# Reshaping a nanobody against a Paenibacillus response regulator

The surface covered by this nanobody centered on a helix of its target, a response regulator transcription factor from Paenibacillus. The helix presented an arginine and a glutamate beside nonpolar side chains, and the site extended to the target's N-terminus and nearby loops.

Target sequence: MLSNEYGLSAREIEVLHKLASGLRNQDIAEALFLSEGTVKNYISTIYSKLNVRGRREAIRKARDSGFMDH

Starting nanobody: QVQLVESGGGLVQAGGSLRLSCAASGSISSIYERGWYRQAPGKQRELVATIDSGGITDYADSVKGRFTISRDNAKNTVYLQMNSLKPEDTAVYYCRHLQVIRYRLYDYWGQGTQVTVSS

Here is the predicted structure of the unmutated complex.
């Protein structure tokens, strides 16, 4: 399970869900009532925890782990 | 299912203090974030303070040094201690509980409690 394996917090999982849905950083910030700077910090932490270098890789890892399956 | 009960709002003079409580009941995940958001009339809702299941806290810049979020795990209750209150803190304060079960997010909001700070 993605959160257990990588140690993602509830907020980090929420941000990753928005990333995987195709939202840009500003749109994520608006949806979550955060500043864009705060969102960028969460995204950086998510990349580090997932051991990926960027957005495409993060989304791919999330989908490969069943993150977007219901 | 999670149910949230908020309390502690009211009318207070500028410079005063209030403590909000948010008690959660039901099926609480080991991976969650709970916090307080506020909305003044005609404004967008904004994050005030959060605490996650690991005890990590975060605060809006506008409340840092004045507000403290804490929790009592035995009562499944989160508190927001609001000191040095200002008229601009006047808003409806909503408790939010965000939790994760497997890969799914579950998002719960309280009904809101009014905080009014008079000058």
């Amino acid at each position: 399970m993605l959160s257990n394996e990588y140690g993602l917090s509830a907020r980090e999982i929420e941000v990753l869900h928005k990333l995987a849905s195709g939202l840009r950083n500003q749109d994520i910030a608006e949806a979550l009532f955060l500043s864009e700077g705060t969102v960028k910090n969460y995204i950086s932490t998510i990349y580090s925890k997932l051991n990926v270098r960027g957005r495409r890789e993060a989304i791919r890892k999330a989908r490969d782990s069943g993150f977007m399956d219901h | 299912q999670v149910q949230l009960v908020e309390s502690g709002g009211g009318l207070v003079q500028a410079g005063g203090s209030l403590r909000l409580s948010c008690a959660a009941s039901g099926s609480i995940s080991s991976i969650y974030e709970r916090g307080w958001y506020r909305q003044a009339p005609g404004k967008q809702r904004e994050l005030v303070a959060t605490i996650d299941s690991g005890g990590i806290t975060d605060y809006a810049d506008s409340v840092k040094g004045r507000f403290t979020i804490s929790r009592d795990n035995a009562k499944n209750t989160v508190y927001l201690q609001m000191n040095s209150l200002k008229p601009e803190d006047t808003a409806v304060y909503y408790c939010r509980h965000l939790q994760v079960i497997r890969y799914r997010l579950y998002d719960y909001w309280g009904q809101g409690t009014q905080v009014t700070v008079s000058s």

None of these binders was made or assayed; all structures and binding outcomes were computed. Each variant carried one replacement in the running best, which changed only when a variant improved on it.

## Y103R

Binder Y103, in CDR3, lay against target M1, L2 and F67 and made a backbone hydrogen bond to H17. Predicted binding after Y103R was about the same. Arginine kept the target M1 contact and hydrogen-bonded to the S65 backbone, while binder L47 met target L34. Gains and losses may have balanced.

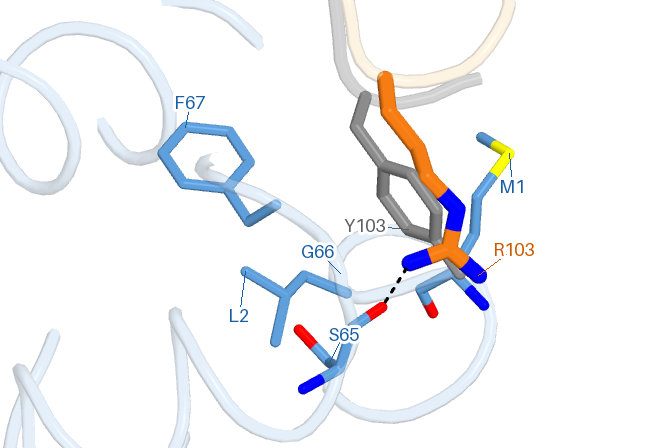
Y103R beside target M1, L2, S65, G66 and F67, with the old side chain gray, the new one orange and target residues blue. Dashes in these pictures mark polar contacts in a single prediction; the description keeps to bonds found in a majority of the models.

## R96H

Binder R96, in CDR3, formed a salt bridge with target E14, close to the like-charged target R11. Following R96H, the nanobody was predicted to bind far less tightly. It could not be placed reliably on the target. Histidine, shorter and mostly neutral, probably could not sustain the bridge.

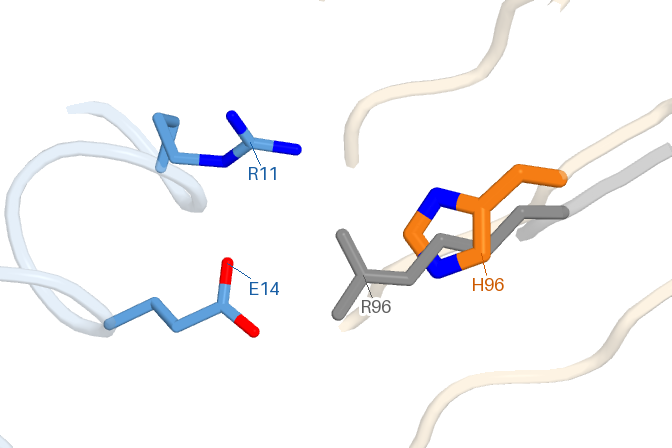
R96H with target R11 and E14.

## R102Y

Binder R102, in CDR3, only grazed target M1. Applied to the running best, R102Y was roughly neutral for computed binding. Tyrosine rested more fully against M1, but that extra contact at the chain's end apparently added little.

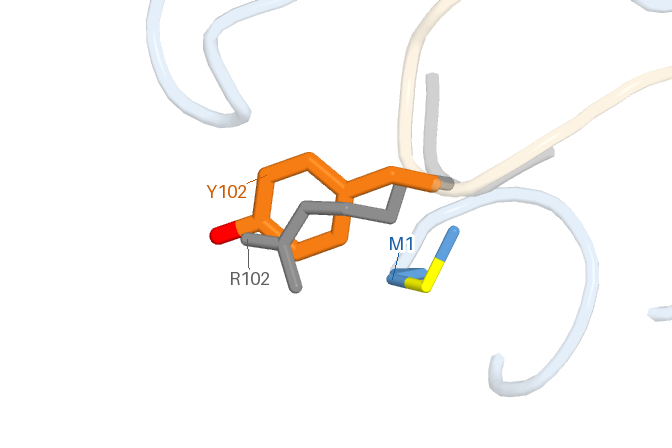
R102Y with target M1.

## R104S

Binder R104, also in CDR3, had no consistent partner on the target. R104S had essentially no effect on modelled binding. Serine found no partner either, suggesting that this side chain contributed little.

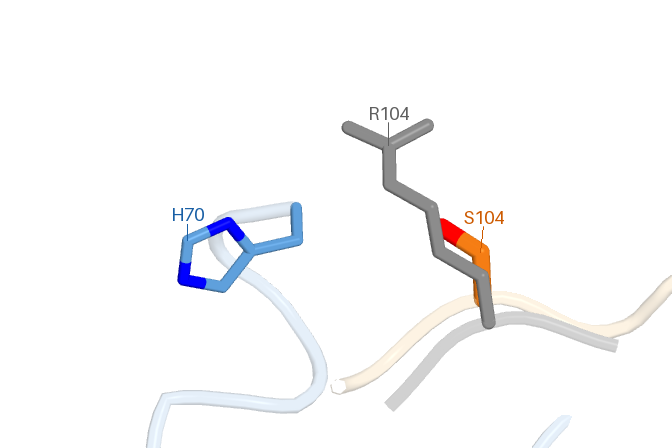
R104S with target H70.

## R96Q

Glutamine replaced binder R96, the salt-bridge partner of target E14. Predicted binding after R96Q was far weaker, and no dependable binding geometry emerged. Glutamine can hydrogen-bond but carries no charge, so both replacements here pointed to a need for a long, positive side chain.

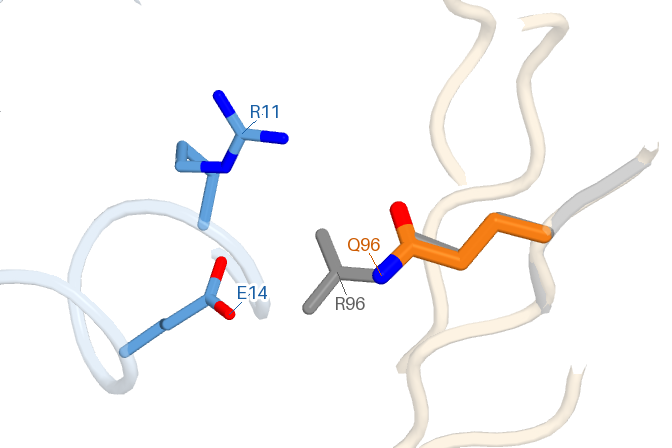
R96Q laid onto the earlier design's pose, with target R11 and E14.

## I31L

Binder I31, in CDR1, sat against target A10. Following I31L, the nanobody was expected to bind more tightly, and this variant became the running best. Leucine touched target S9 as well as A10. It is the same size as isoleucine but branches farther from the backbone, which probably suited the start of the helix.

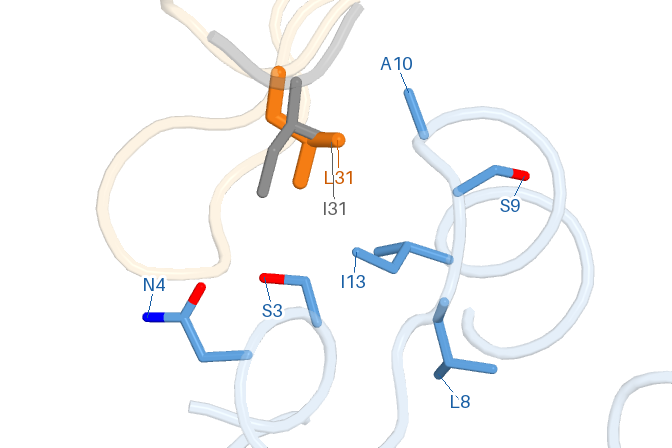
I31L with target S3, N4, L8, S9, A10 and I13.

## E33L

Binder E33, in CDR1, lay along target R11 and formed a salt bridge with it. Applied to the running best, E33L disfavored predicted binding. Leucine still touched R11 but could not pair with its charge, the likely cause of the loss. Binder L98 also lost contact with target A10, and binder Y103 with target M1.

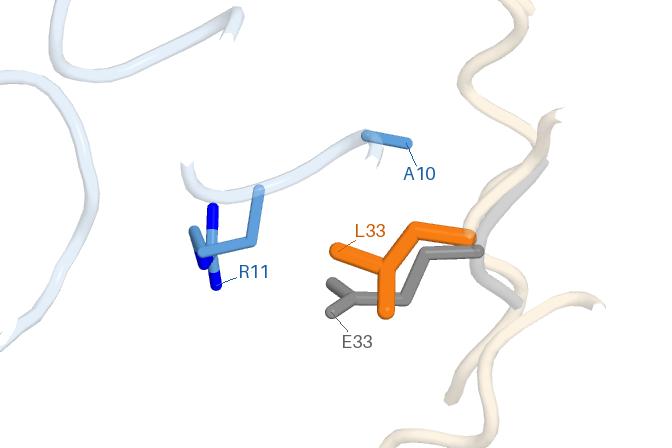
E33L with target A10 and R11.

## Y103N

In the running best, binder Y103 rested against target M1. Y103N was favorable for modelled binding and was carried forward alongside I31L. Asparagine touched target L2, hydrogen-bonded to the backbones of L2 and S65, and made a backbone hydrogen bond to H17. Its short amide seemed well placed to link two separate stretches of target backbone. Binder R104 lost a contact with target H70.

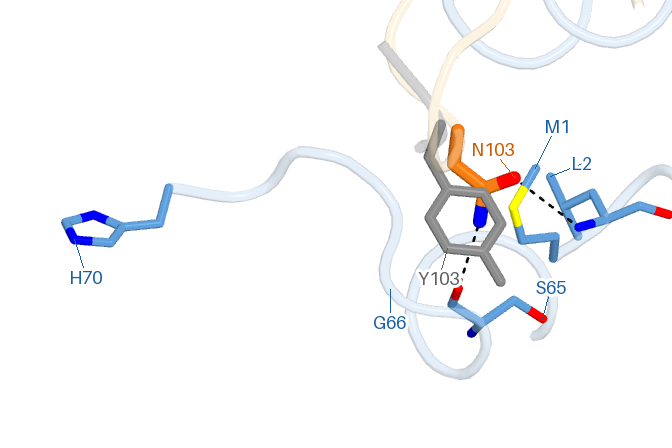
Y103N with target M1, L2, S65, G66 and H70.

## E33Q

Glutamine replaced binder E33, the charged partner of target R11. Computed binding after E33Q was far weaker. The new residue only brushed target A10 and R11, and binder D107 came near the like-charged target E14. Because glutamine nearly matches glutamate in shape, this comparison implicated the missing charge.

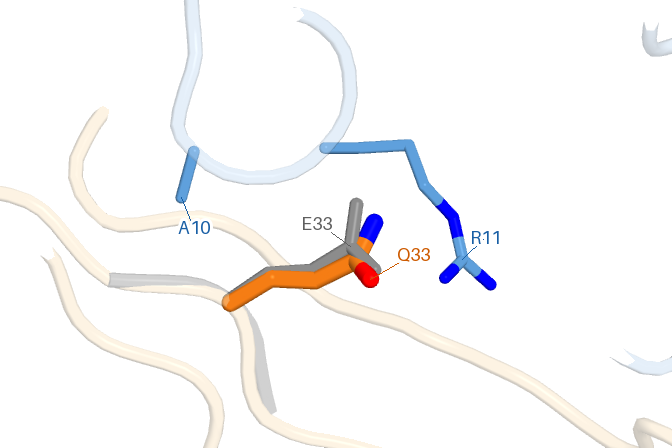
E33Q with target A10 and R11.

## N103G

Binder N103 hydrogen-bonded to target L2, S65 and H17. Following N103G, the nanobody was predicted to bind less tightly. Glycine lost those bonds and merely skimmed target M1 and F67, while binder D107 approached target E14. Removing the amide, and perhaps loosening the loop, likely accounted for the decline.

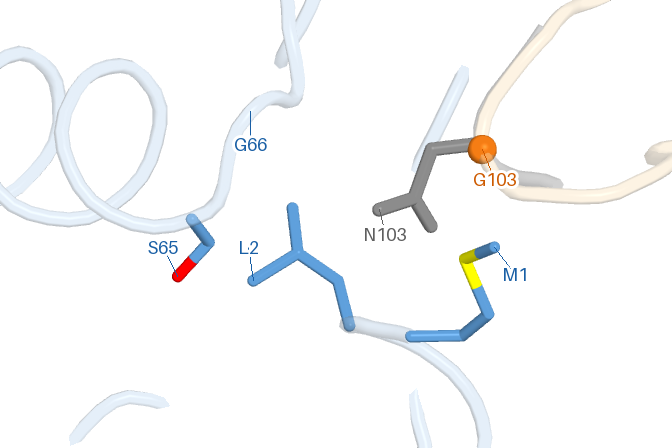
N103G with target M1, L2, S65 and G66.

## E33V

Valine took the place of binder E33, which bridged to target R11. Applied to the running best, E33V strongly disfavored modelled binding. Valine touched target A10 instead of R11, and binder L98 lost its own A10 contact. All three uncharged replacements had fared worse, supporting a role for the salt bridge.

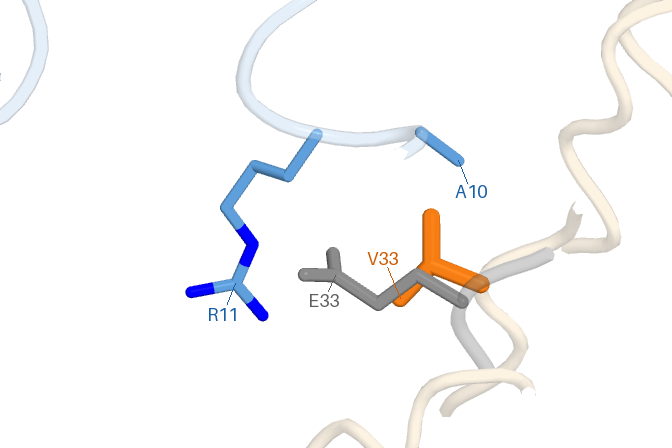
E33V with target A10 and R11.

## L105I

Binder L105, in CDR3, lay across target E14 and H17. L105I had no appreciable effect on predicted binding. Isoleucine kept both contacts and added target I13, showing that touching another residue need not improve a design.

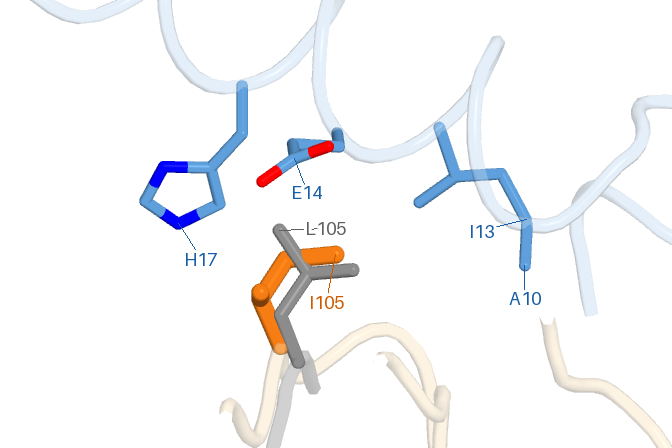
L105I with target A10, I13, E14 and H17.

## L31S

Binder L31 nestled against target S3, S9 and A10. Predicted binding after L31S was weaker. Serine scarcely reached A10, and binder D107 drew near target E14. The small polar side chain probably left unfilled the space that leucine had occupied.

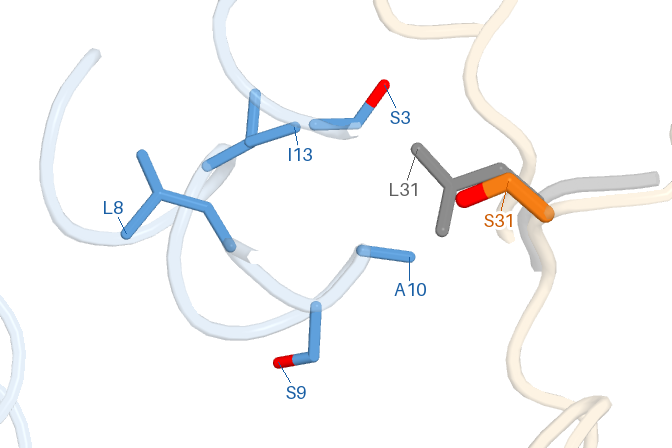
L31S with target S3, L8, S9, A10 and I13.

## L31Y

Tyrosine replaced binder L31 at its contact with target S3, S9 and A10. Following L31Y, the nanobody was expected to bind far less tightly. Despite its size, tyrosine made only glancing contact with A10, and binder D107 again neared target E14. The rigid ring was probably too bulky to settle where leucine had.

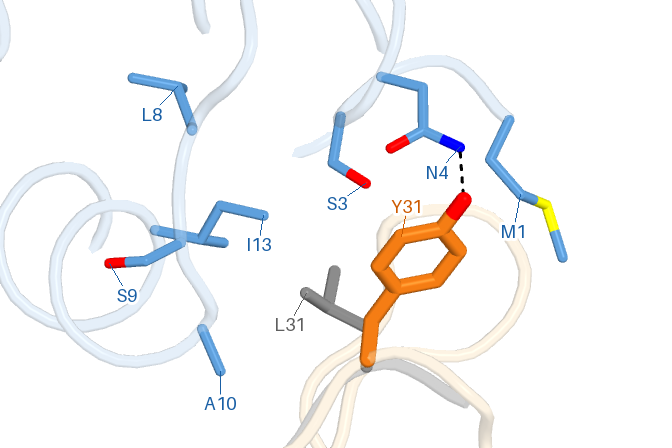
L31Y with target M1, S3, N4, L8, S9, A10 and I13.

## V100R

Binder V100, in CDR3, covered the nonpolar target residues A10 and I13. Applied to the running best, V100R heavily disfavored computed binding. The complex was too uncertain for new contacts to be assigned. A long, charged side chain was plausibly a poor match for this small hydrophobic patch.

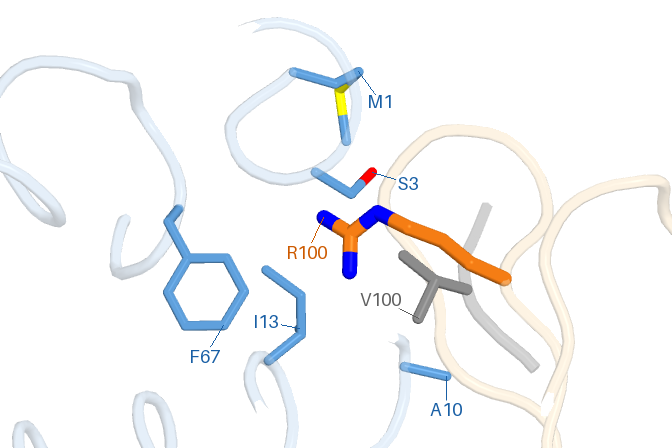
V100R with target M1, S3, A10, I13 and F67.

## L31Q

Glutamine replaced binder L31, which touched target S3, S9 and A10. L31Q was unfavorable for predicted binding. Glutamine hydrogen-bonded to target S3 and the L8 backbone but lost leucine's packing. Polar groups must shed water to form such bonds, so the exchange may have brought too little in return.

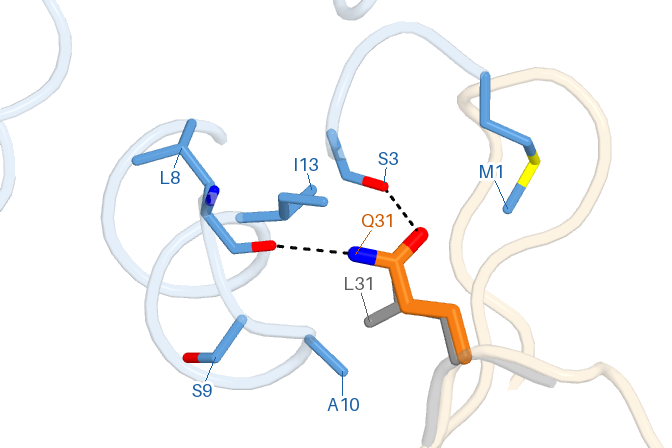
L31Q with target M1, S3, L8, S9, A10 and I13.

## L105P

Proline replaced binder L105, which leaned on target E14 and H17. Modelled binding after L105P was stronger, and the replacement joined the running best. Proline touched the same two residues, while binder L31 lost contact with target S9, so the contacts did not explain the gain. Proline restricts the backbone and may have steadied CDR3 in its bound shape.

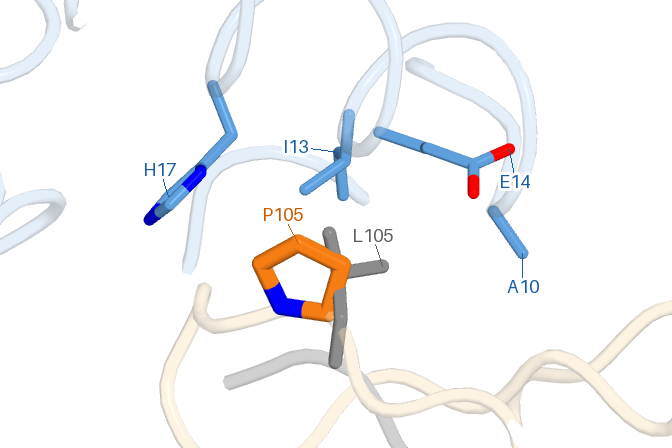
L105P with target A10, I13, E14 and H17.

## R102L

Binder R102 lightly brushed target M1 and G66. Following R102L, the nanobody was predicted to bind about as tightly as the running best, which was retained. Leucine made no lasting contact, and binder N103 lost one with target M1. As with tyrosine, the result suggested a peripheral position.

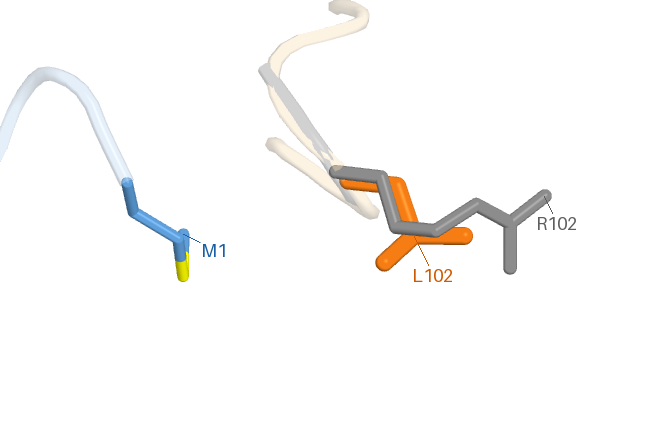
R102L with target M1.

## I31L/Y103N/L105P

The best design overall combined I31L/Y103N/L105P. Its predicted binding was far stronger than the starting nanobody's, and its interface was modelled with confidence.

Final nanobody: QVQLVESGGGLVQAGGSLRLSCAASGSISSLYERGWYRQAPGKQRELVATIDSGGITDYADSVKGRFTISRDNAKNTVYLQMNSLKPEDTAVYYCRHLQVIRNRPYDYWGQGTQVTVSS

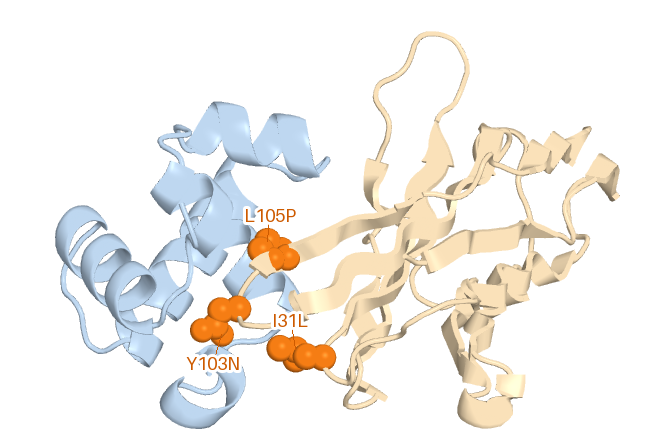
The final complex, with the target pale blue, the binder pale orange and the I31L/Y103N/L105P side chains as orange spheres.

## What this target wants from a binder

The predictions favored two complementary charges facing the helix: binder E33 for target R11, and binder R96 for target E14. Nearby, they favored aliphatic side chains of moderate size, with binder L31 against target S3 and A10, and binder V100 over target A10 and I13. In CDR3, they preferred asparagine at 103 to bond with the target's L2 and S65 backbones, and proline at 105 against target E14 and H17.

Binder L98 also lay on the helix, and framework residues Y37, R45 and W109 gathered around target F33, though none of these was varied. Binder positions 102 and 104 tolerated the replacements tried.

The changes to avoid, by these predictions, were neutralizing binder position 33 or 96, placing arginine at 100, stripping 103 to glycine, and giving 31 a polar or bulky aromatic side chain.